Tuning a minibinder against endoribonuclease YbeY

The target is endoribonuclease YbeY from Bacteriovoracales: MEISGKYLNISVSDNSKSPWESKSVLKMLKDSLEVIEKFIYSSKTTLNKKSHPQILLDLHFCGDTRMRAINKAHRGKDKTTDVLSFPGFESLRADGVSDVYDGMIHLGDIIISRQVAQKQAREFKITVADEVIHLFVHGLLHVLGYDHEISEEEEIIMTDLENKILKDISKSRKK

The starting design is a 67-residue minibinder: GFGVARHILPRKFYKLKEESPSLEDAKAKMIRFLELYLAYMKKKIKSEKEFQAFRKFINDTIEEVRQ

Folding the sequences together gives this model.
Amino acid sequence: MEISGKYLNISVSDNSKSPWESKSVLKMLKDSLEVIEKFIYSSKTTLNKKSHPQILLDLHFCGDTRMRAINKAHRGKDKTTDVLSFPGFESLRADGVSDVYDGMIHLGDIIISRQVAQKQAREFKITVADEVIHLFVHGLLHVLGYDHEISEEEEIIMTDLENKILKDISKSRKK
Amino acid sequence: GFGVARHILPRKFYKLKEESPSLEDAKAKMIRFLELYLAYMKKKIKSEKEFQAFRKFINDTIEEVRQ
């Protein structure tokens, strides 16, 4: 399944065998695309509309069992988590990304646990769609090369950016 | 209201409580994060009125964390 904007195309996979809030989640993502695209091109990366008019991103929803397995395999942590990100490029925030196929760039993969997202939505007393958009934004920043584990300063930068994006998404919904 | 999206700071504290060996450790880390965030935003917020509102918001949050 794909969610498409003017520039960003999100390929969505979901291994759920049971109903969950997927319809409201996908609607929230689609409604947020214009804000997300604007942020991507205004970020401190080498991405721009001239060189990269087509942006691809893979989004995967899974359960805690699969998330735990992925987290163990890639981070050595035998526990579930809310979101994991696998950037396609390590240098998007630095000079050196020059070659893309025909103006198309695949930013990477974002993996979200349905069960952790549902638990956290209850904890924060928000909808699952609101929680998933927050997790997606966090994962997107990692895909773009932001990493809060580098320093306290980077953690603050990421928090400020998350704040700006989520506020813009919220503002666009009120219109 | 002031310039911080709803639930960003409560989410940060929730995650710190999950990751930390104790509630006291989580509180200390959250307060340090809030102090750094205040210092960062002092450089970015040009309006004295907006900065004092932000400072009050952060200081109130620190007090809540200390509870």

The site is mostly helical. The binder's first helix sets basic side chains against the target's D82, E131 and E155, and touches F124 and N163. Its second helix covers I156, with salt bridges to E152 and D160 on either side. Throughout, residues numbered up to 67 are the binder's, and higher numbers are the target's.

All structures and binding effects here are computed predictions, not measurements. Each round makes its swaps on the running best.

What happens with A5->L in the first helix and Q52->E in the third?

Result: Predicted binding is improved, and both swaps enter the running best. L5 rests against N163, replacing the backbone hydrogen bond from A5. G3 loses its own bond to N163, while V4 settles against N163, L166 and K167. Position 52 has no lasting contact either way, so leucine is the likelier cause.

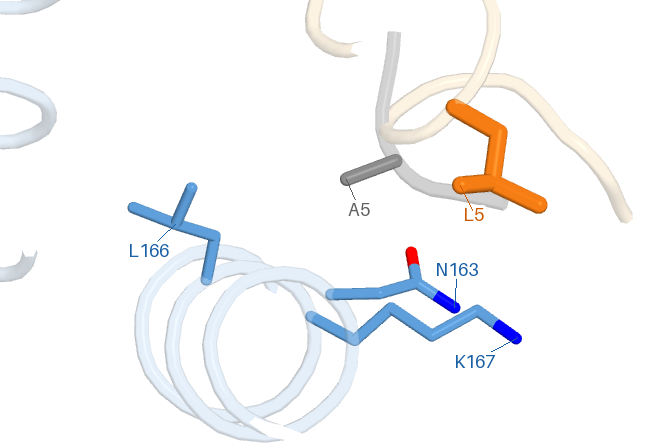
A5->L near N163, L166 and K167, with the old side chain gray, the new one orange and target residues blue. Throughout, dashed lines are the polar contacts of just the one model drawn; the discussion ignores those that don't recur across predictions.

How do L5->A and H7->R fare in the first helix?

Result: Predicted binding is greatly reduced. Alanine only grazes N163, and R7 keeps histidine's contact with I126 but not with F124. Lost packing at either position could be responsible.

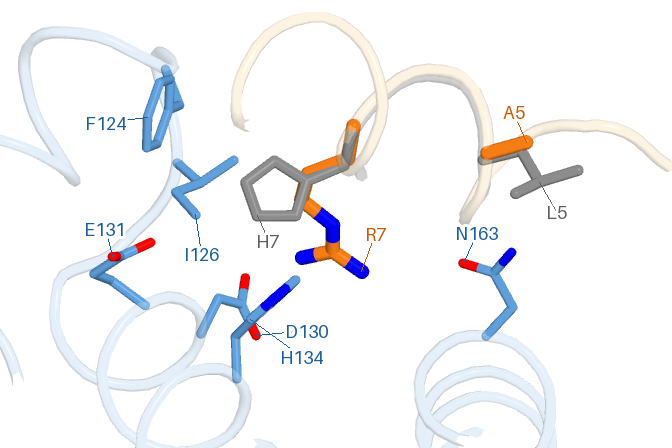
H7->R and L5->A, with the target's F124, I126 and N163.

What about F33->M and L36->W in the second helix?

Result: This pair reduces predicted binding. F33 spans E155, I156 and T159, whereas methionine reaches only I156. W36 keeps leucine's partners and adds a hydrogen bond to E152, which suggests that the cost lies at position 33.

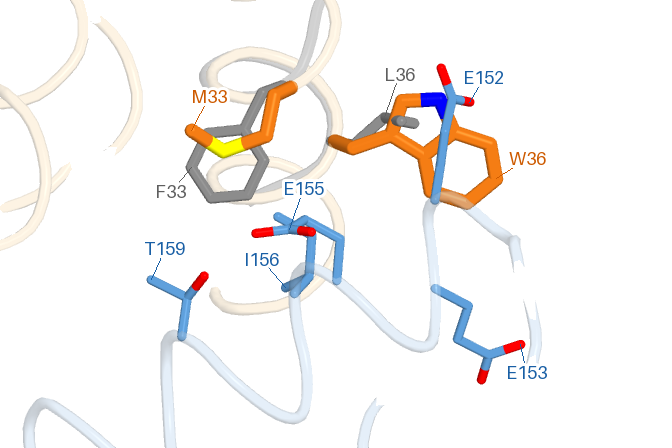
L36->W and F33->M, with E152, E155, I156 and T159.

What follows from replacing two arginines, R11->K and R32->F?

Result: Predicted binding is reduced. K11 forms salt bridges with D82 and E131 but gives up arginine's contact with H134. F32 still touches E152 but cannot pair with its charge. Either loss may matter.

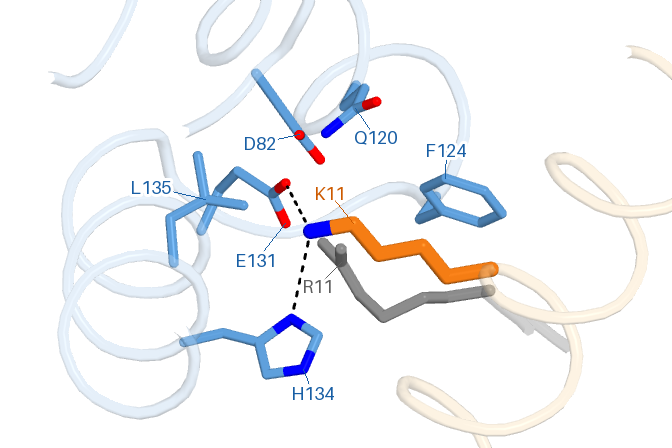
R11->K among D82, F124, E131 and H134.

How does the design respond to K12->Y and L36->R?

Result: Predicted binding is sharply reduced. In the running best, K12 pairs with E155 and L36 lies against E152 and I156. The variant cannot be placed reliably on the target, so there are no new contacts to explain the drop.

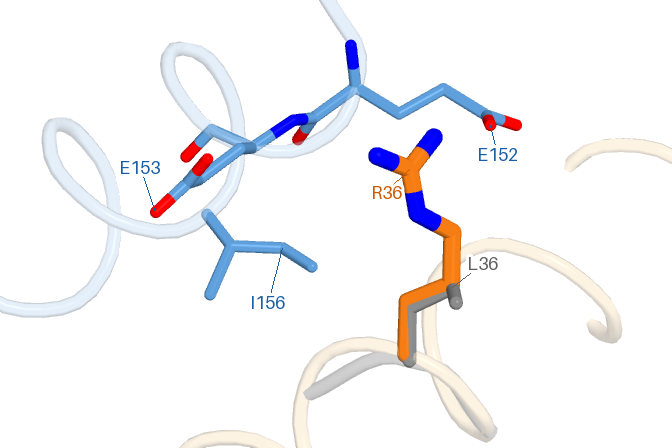
L36->R near E152, E153 and I156, with the variant laid onto the earlier design's pose.

Suppose L5->A comes with K44->S in the second helix?

Result: The swaps greatly reduce predicted binding. Neither short side chain holds onto the target, so the packing on N163 and the salt bridge to D160 both go. V4 also slips off K167. Both rounds that restore A5 fare badly, which points toward leucine's importance.

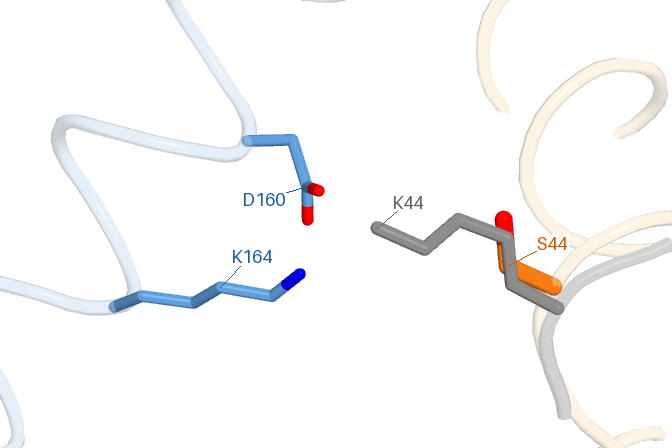
K44->S beside D160 and K164.

What do K15->R and Y37->S do together?

Result: They reduce predicted binding. R15 keeps the salt bridge to D82 but hydrogen-bonds to H138 instead of Q120, and neighbouring Y14 leaves E123 and F124 for D82. Serine loses tyrosine's contact with T159, so the cost could come from either helix.

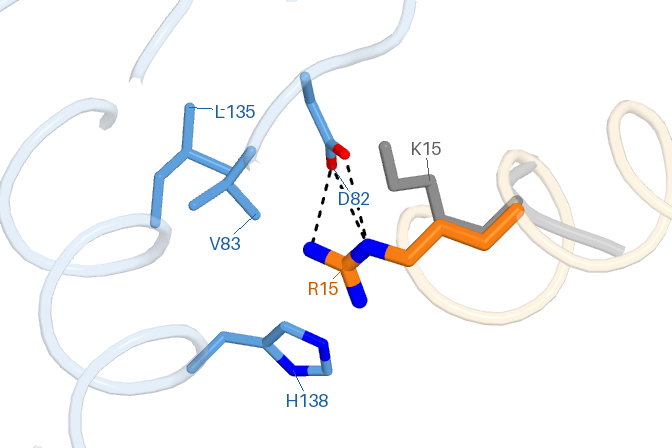
K15->R near D82 and H138, with the old binder laid onto the new pose.

What if two aromatic residues change, F33->Y and Y40->W?

Result: Predicted binding is reduced. Y33 retains its packing and adds a hydrogen bond to T159, while W40 stays on I156 and I157 and trades D160 for E153. These contacts offer no clear explanation.

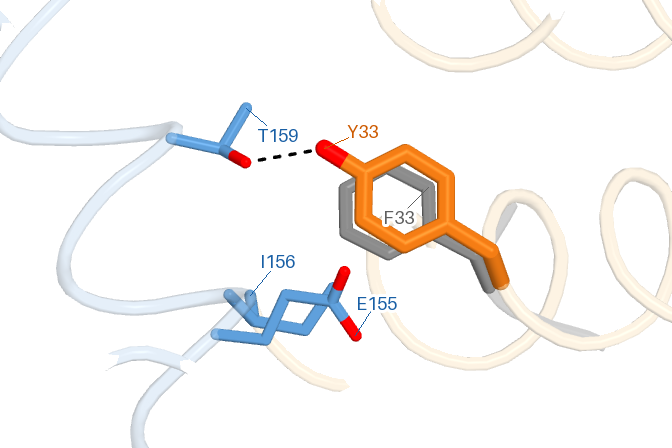
F33->Y against E155, I156 and T159.

Where do V4->L and K15->R lead?

Result: Predicted binding ends up reduced. L4 holds L166 and K167 but loses N163. R15 again turns to H138, and Y14 again leaves E123 and F124, suggesting that arginine here disturbs its neighbour's packing.

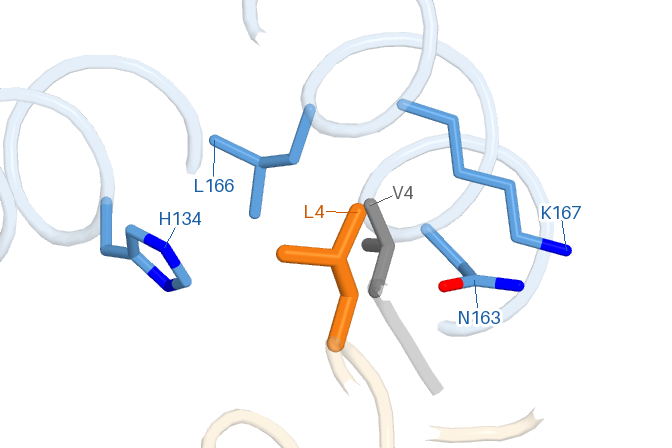
V4->L beside N163, L166 and K167.

What is the effect of I8->L with K44->Q?

Result: Predicted binding is essentially unchanged, and the running best stays. Leucine, of the same size as isoleucine, covers the same E162, N163 and L166. Q44 loses the salt bridge to D160 but also removes a positive charge near K164, so the effects may offset each other.

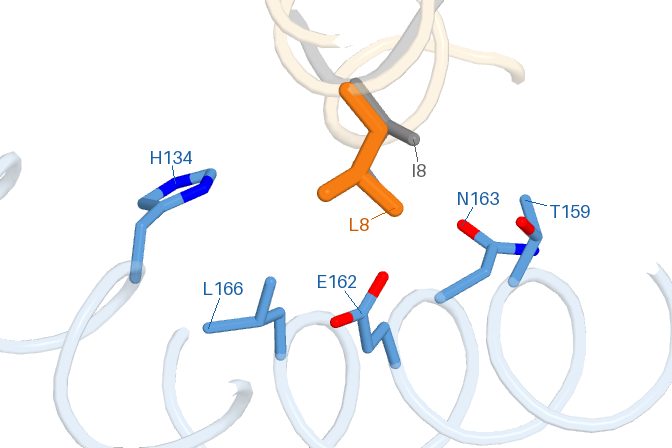
I8->L against E162, N163 and L166.

How about the more polar side chains of V4->T and F33->H?

Result: They leave predicted binding about unchanged and are not kept. Threonine, branched like valine, retains N163 and L166, though not K167. H33 still lays a ring on E155 and I156 and hydrogen-bonds to T159. Similar shapes may explain the tolerance.

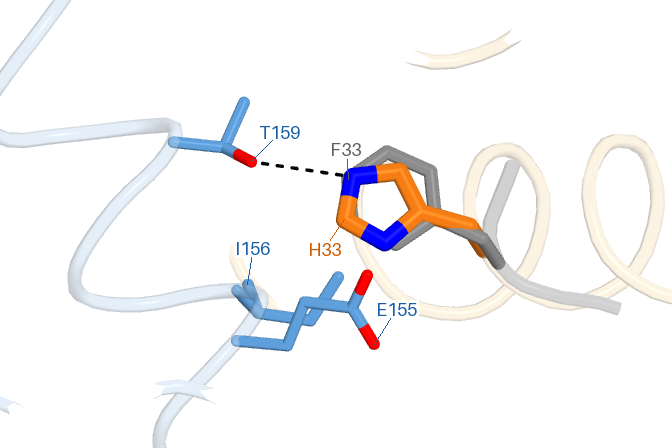
F33->H with E155, I156 and T159.

What comes of R11->N and Y14->I in the first helix?

Result: Predicted binding is reduced. Both new residues touch F124, but N11 loses H134 and the salt bridge to E131, and I14 loses E123. These shorter side chains probably cannot reach the polar groups around F124.

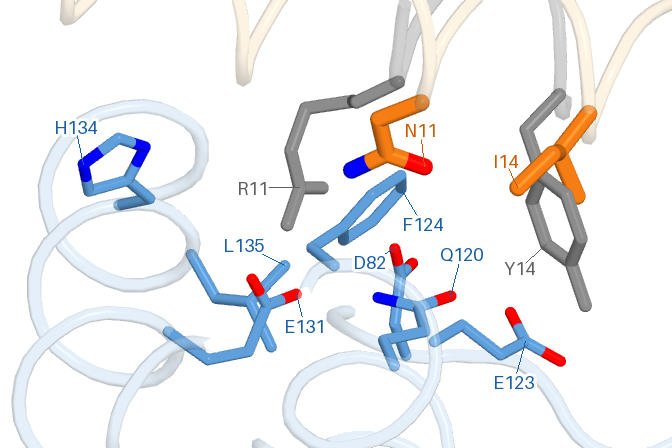
R11->N and Y14->I, with E123, F124, E131 and H134.

How does L5->Y perform alongside K44->A?

Result: Predicted binding is greatly reduced. Y5 still touches N163, but V4 loses L166, and A44 cannot pair with D160. Since that salt bridge disappears without evident cost in the K44->Q round, the bulky ring at position 5 is the stronger suspect.

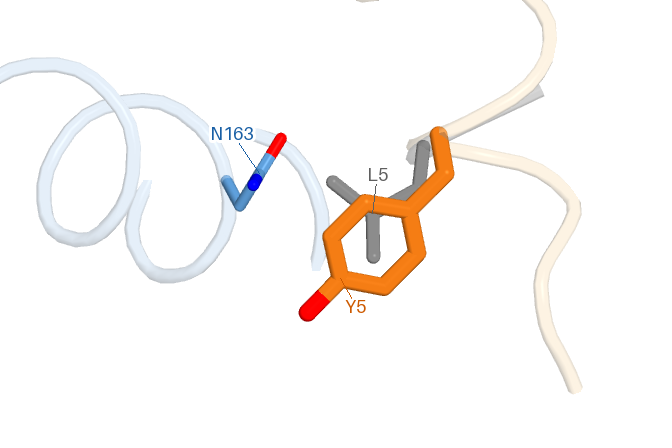
L5->Y beside N163.

What if V4->T is paired with H7->M?

Result: Predicted binding is roughly unchanged, so the running best stands. T4 keeps all of valine's partners, and M7 holds I126 without F124. That contact with F124 therefore looks dispensable.

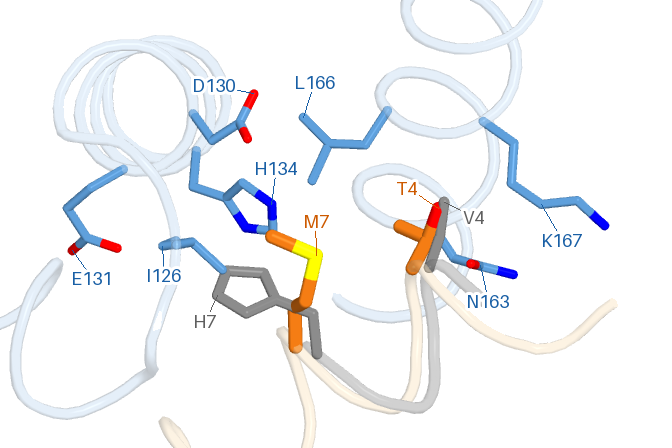
V4->T and H7->M, with I126, N163, L166 and K167.

What happens when neighbours change together, V4->Y and L5->T?

Result: The pair strongly reduces predicted binding. Y4 touches L166 and K167 but not N163, which T5 scarcely reaches. Y37 gains a hydrogen bond to N163, but this apparently does not make up for the lost packing.

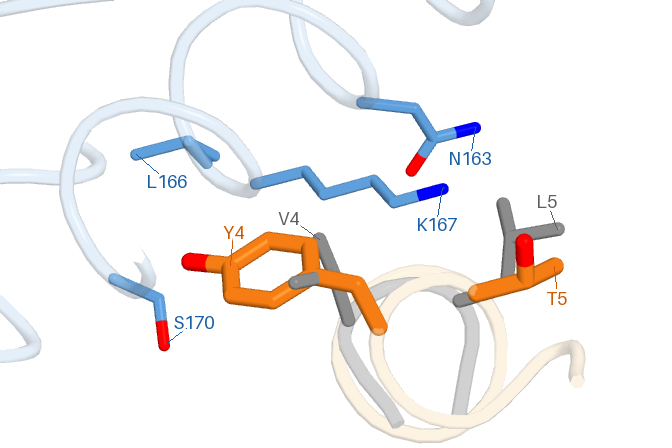
V4->Y and L5->T near N163, L166, K167 and S170.

And V4->F with L36->K?

Result: Predicted binding is greatly reduced. F4 reaches further, to H134 and S170, and K36 trades I156 for a salt bridge to E152, while Y14 loses F124. The large ring may shift the first helix, or lysine may suit the nonpolar I156 poorly. New contacts alone do not guarantee a gain.

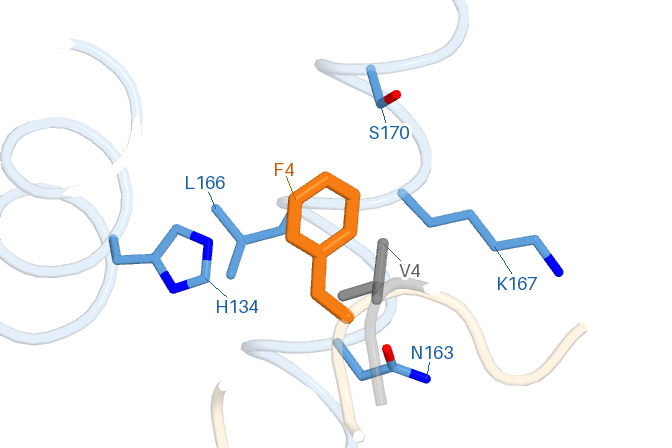
V4->F among H134, N163, L166, K167 and S170.

What do P10->Q and Y14->K bring to the first helix?

Result: Predicted binding is improved, and both swaps join the running best. Q10 lies against F124, where proline has no lasting contact. K14 gives up F124 but touches Q120 and forms a salt bridge with E123, and K15 gains a hydrogen bond to T81. Removing proline may also steady the helix, though neither swap is tested alone.

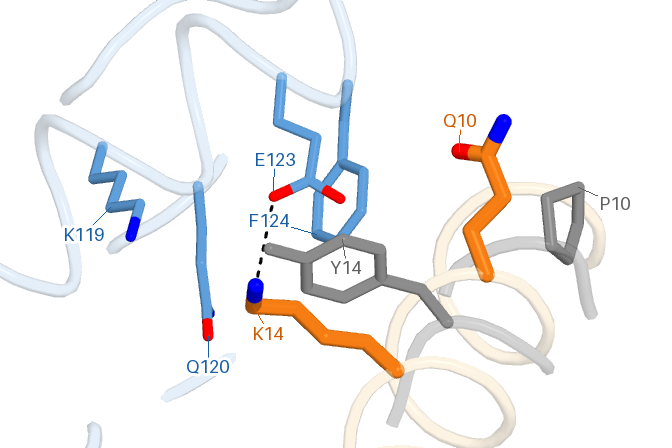
Y14->K and P10->Q, with Q120, E123 and F124.

How does this design take R11->Q and R32->Q?

Result: Predicted binding is reduced. The glutamines hydrogen-bond to E131 and E152 in place of the arginines' salt bridges, and position 11 loses H134. Neutral partners seem a poorer match for these acidic residues.

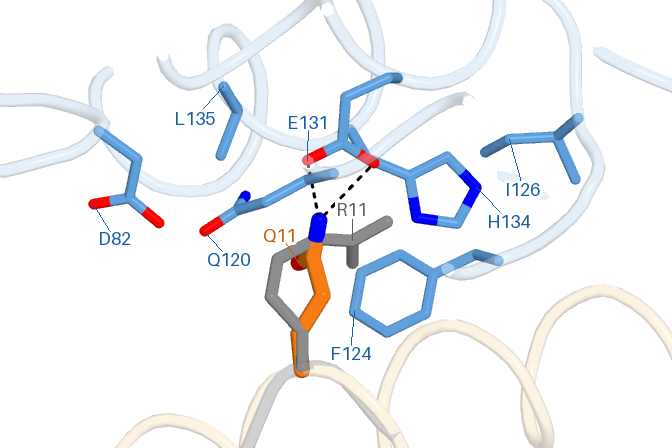
R11->Q near F124, E131 and H134.

The best design overall carries A5->L, P10->Q, Y14->K and Q52->E. Its predicted binding is greatly improved over the start, and its interface is modelled with confidence.

Its sequence is: GFGVLRHILQRKFKKLKEESPSLEDAKAKMIRFLELYLAYMKKKIKSEKEFEAFRKFINDTIEEVRQ

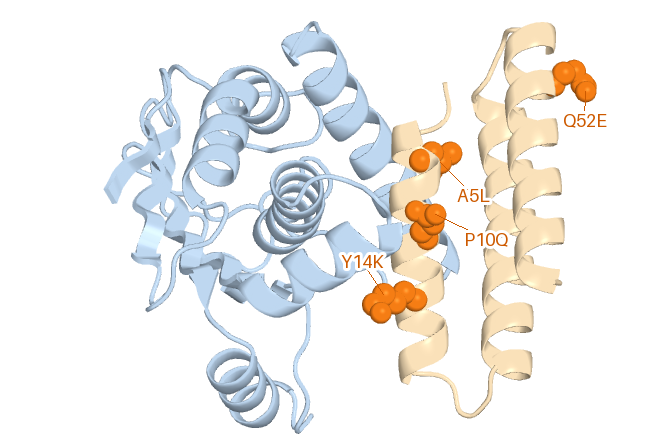
The final complex, with the target pale blue, the binder pale orange and the side chains that differ from the start as orange spheres.

Against this target, the predictions favor medium-sized, mostly nonpolar side chains around N163 and L166. Leucine at position 5 stands out, since every variant with alanine, threonine or tyrosine in its place fares far worse, although each carries a second swap. Position 4 accepts valine or threonine, and position 8 isoleucine or leucine. Further along, the favored pattern is glutamine at 10 against F124, with positive charges facing the acids: R11 to E131, K12 to E155, K14 to E123, K15 to D82 and R32 to E152. Around I156 and T159, it is phenylalanine or histidine at 33, with L36, Y37 and Y40 alongside. Methionine at 7 and glutamine at 44 appear tolerated.

With the caution that all swaps come in pairs, the predictions argue against larger residues at 4, replacing the arginines at 11 and 32, arginine at 15, a positive charge at 36, and tryptophan at 36 or 40.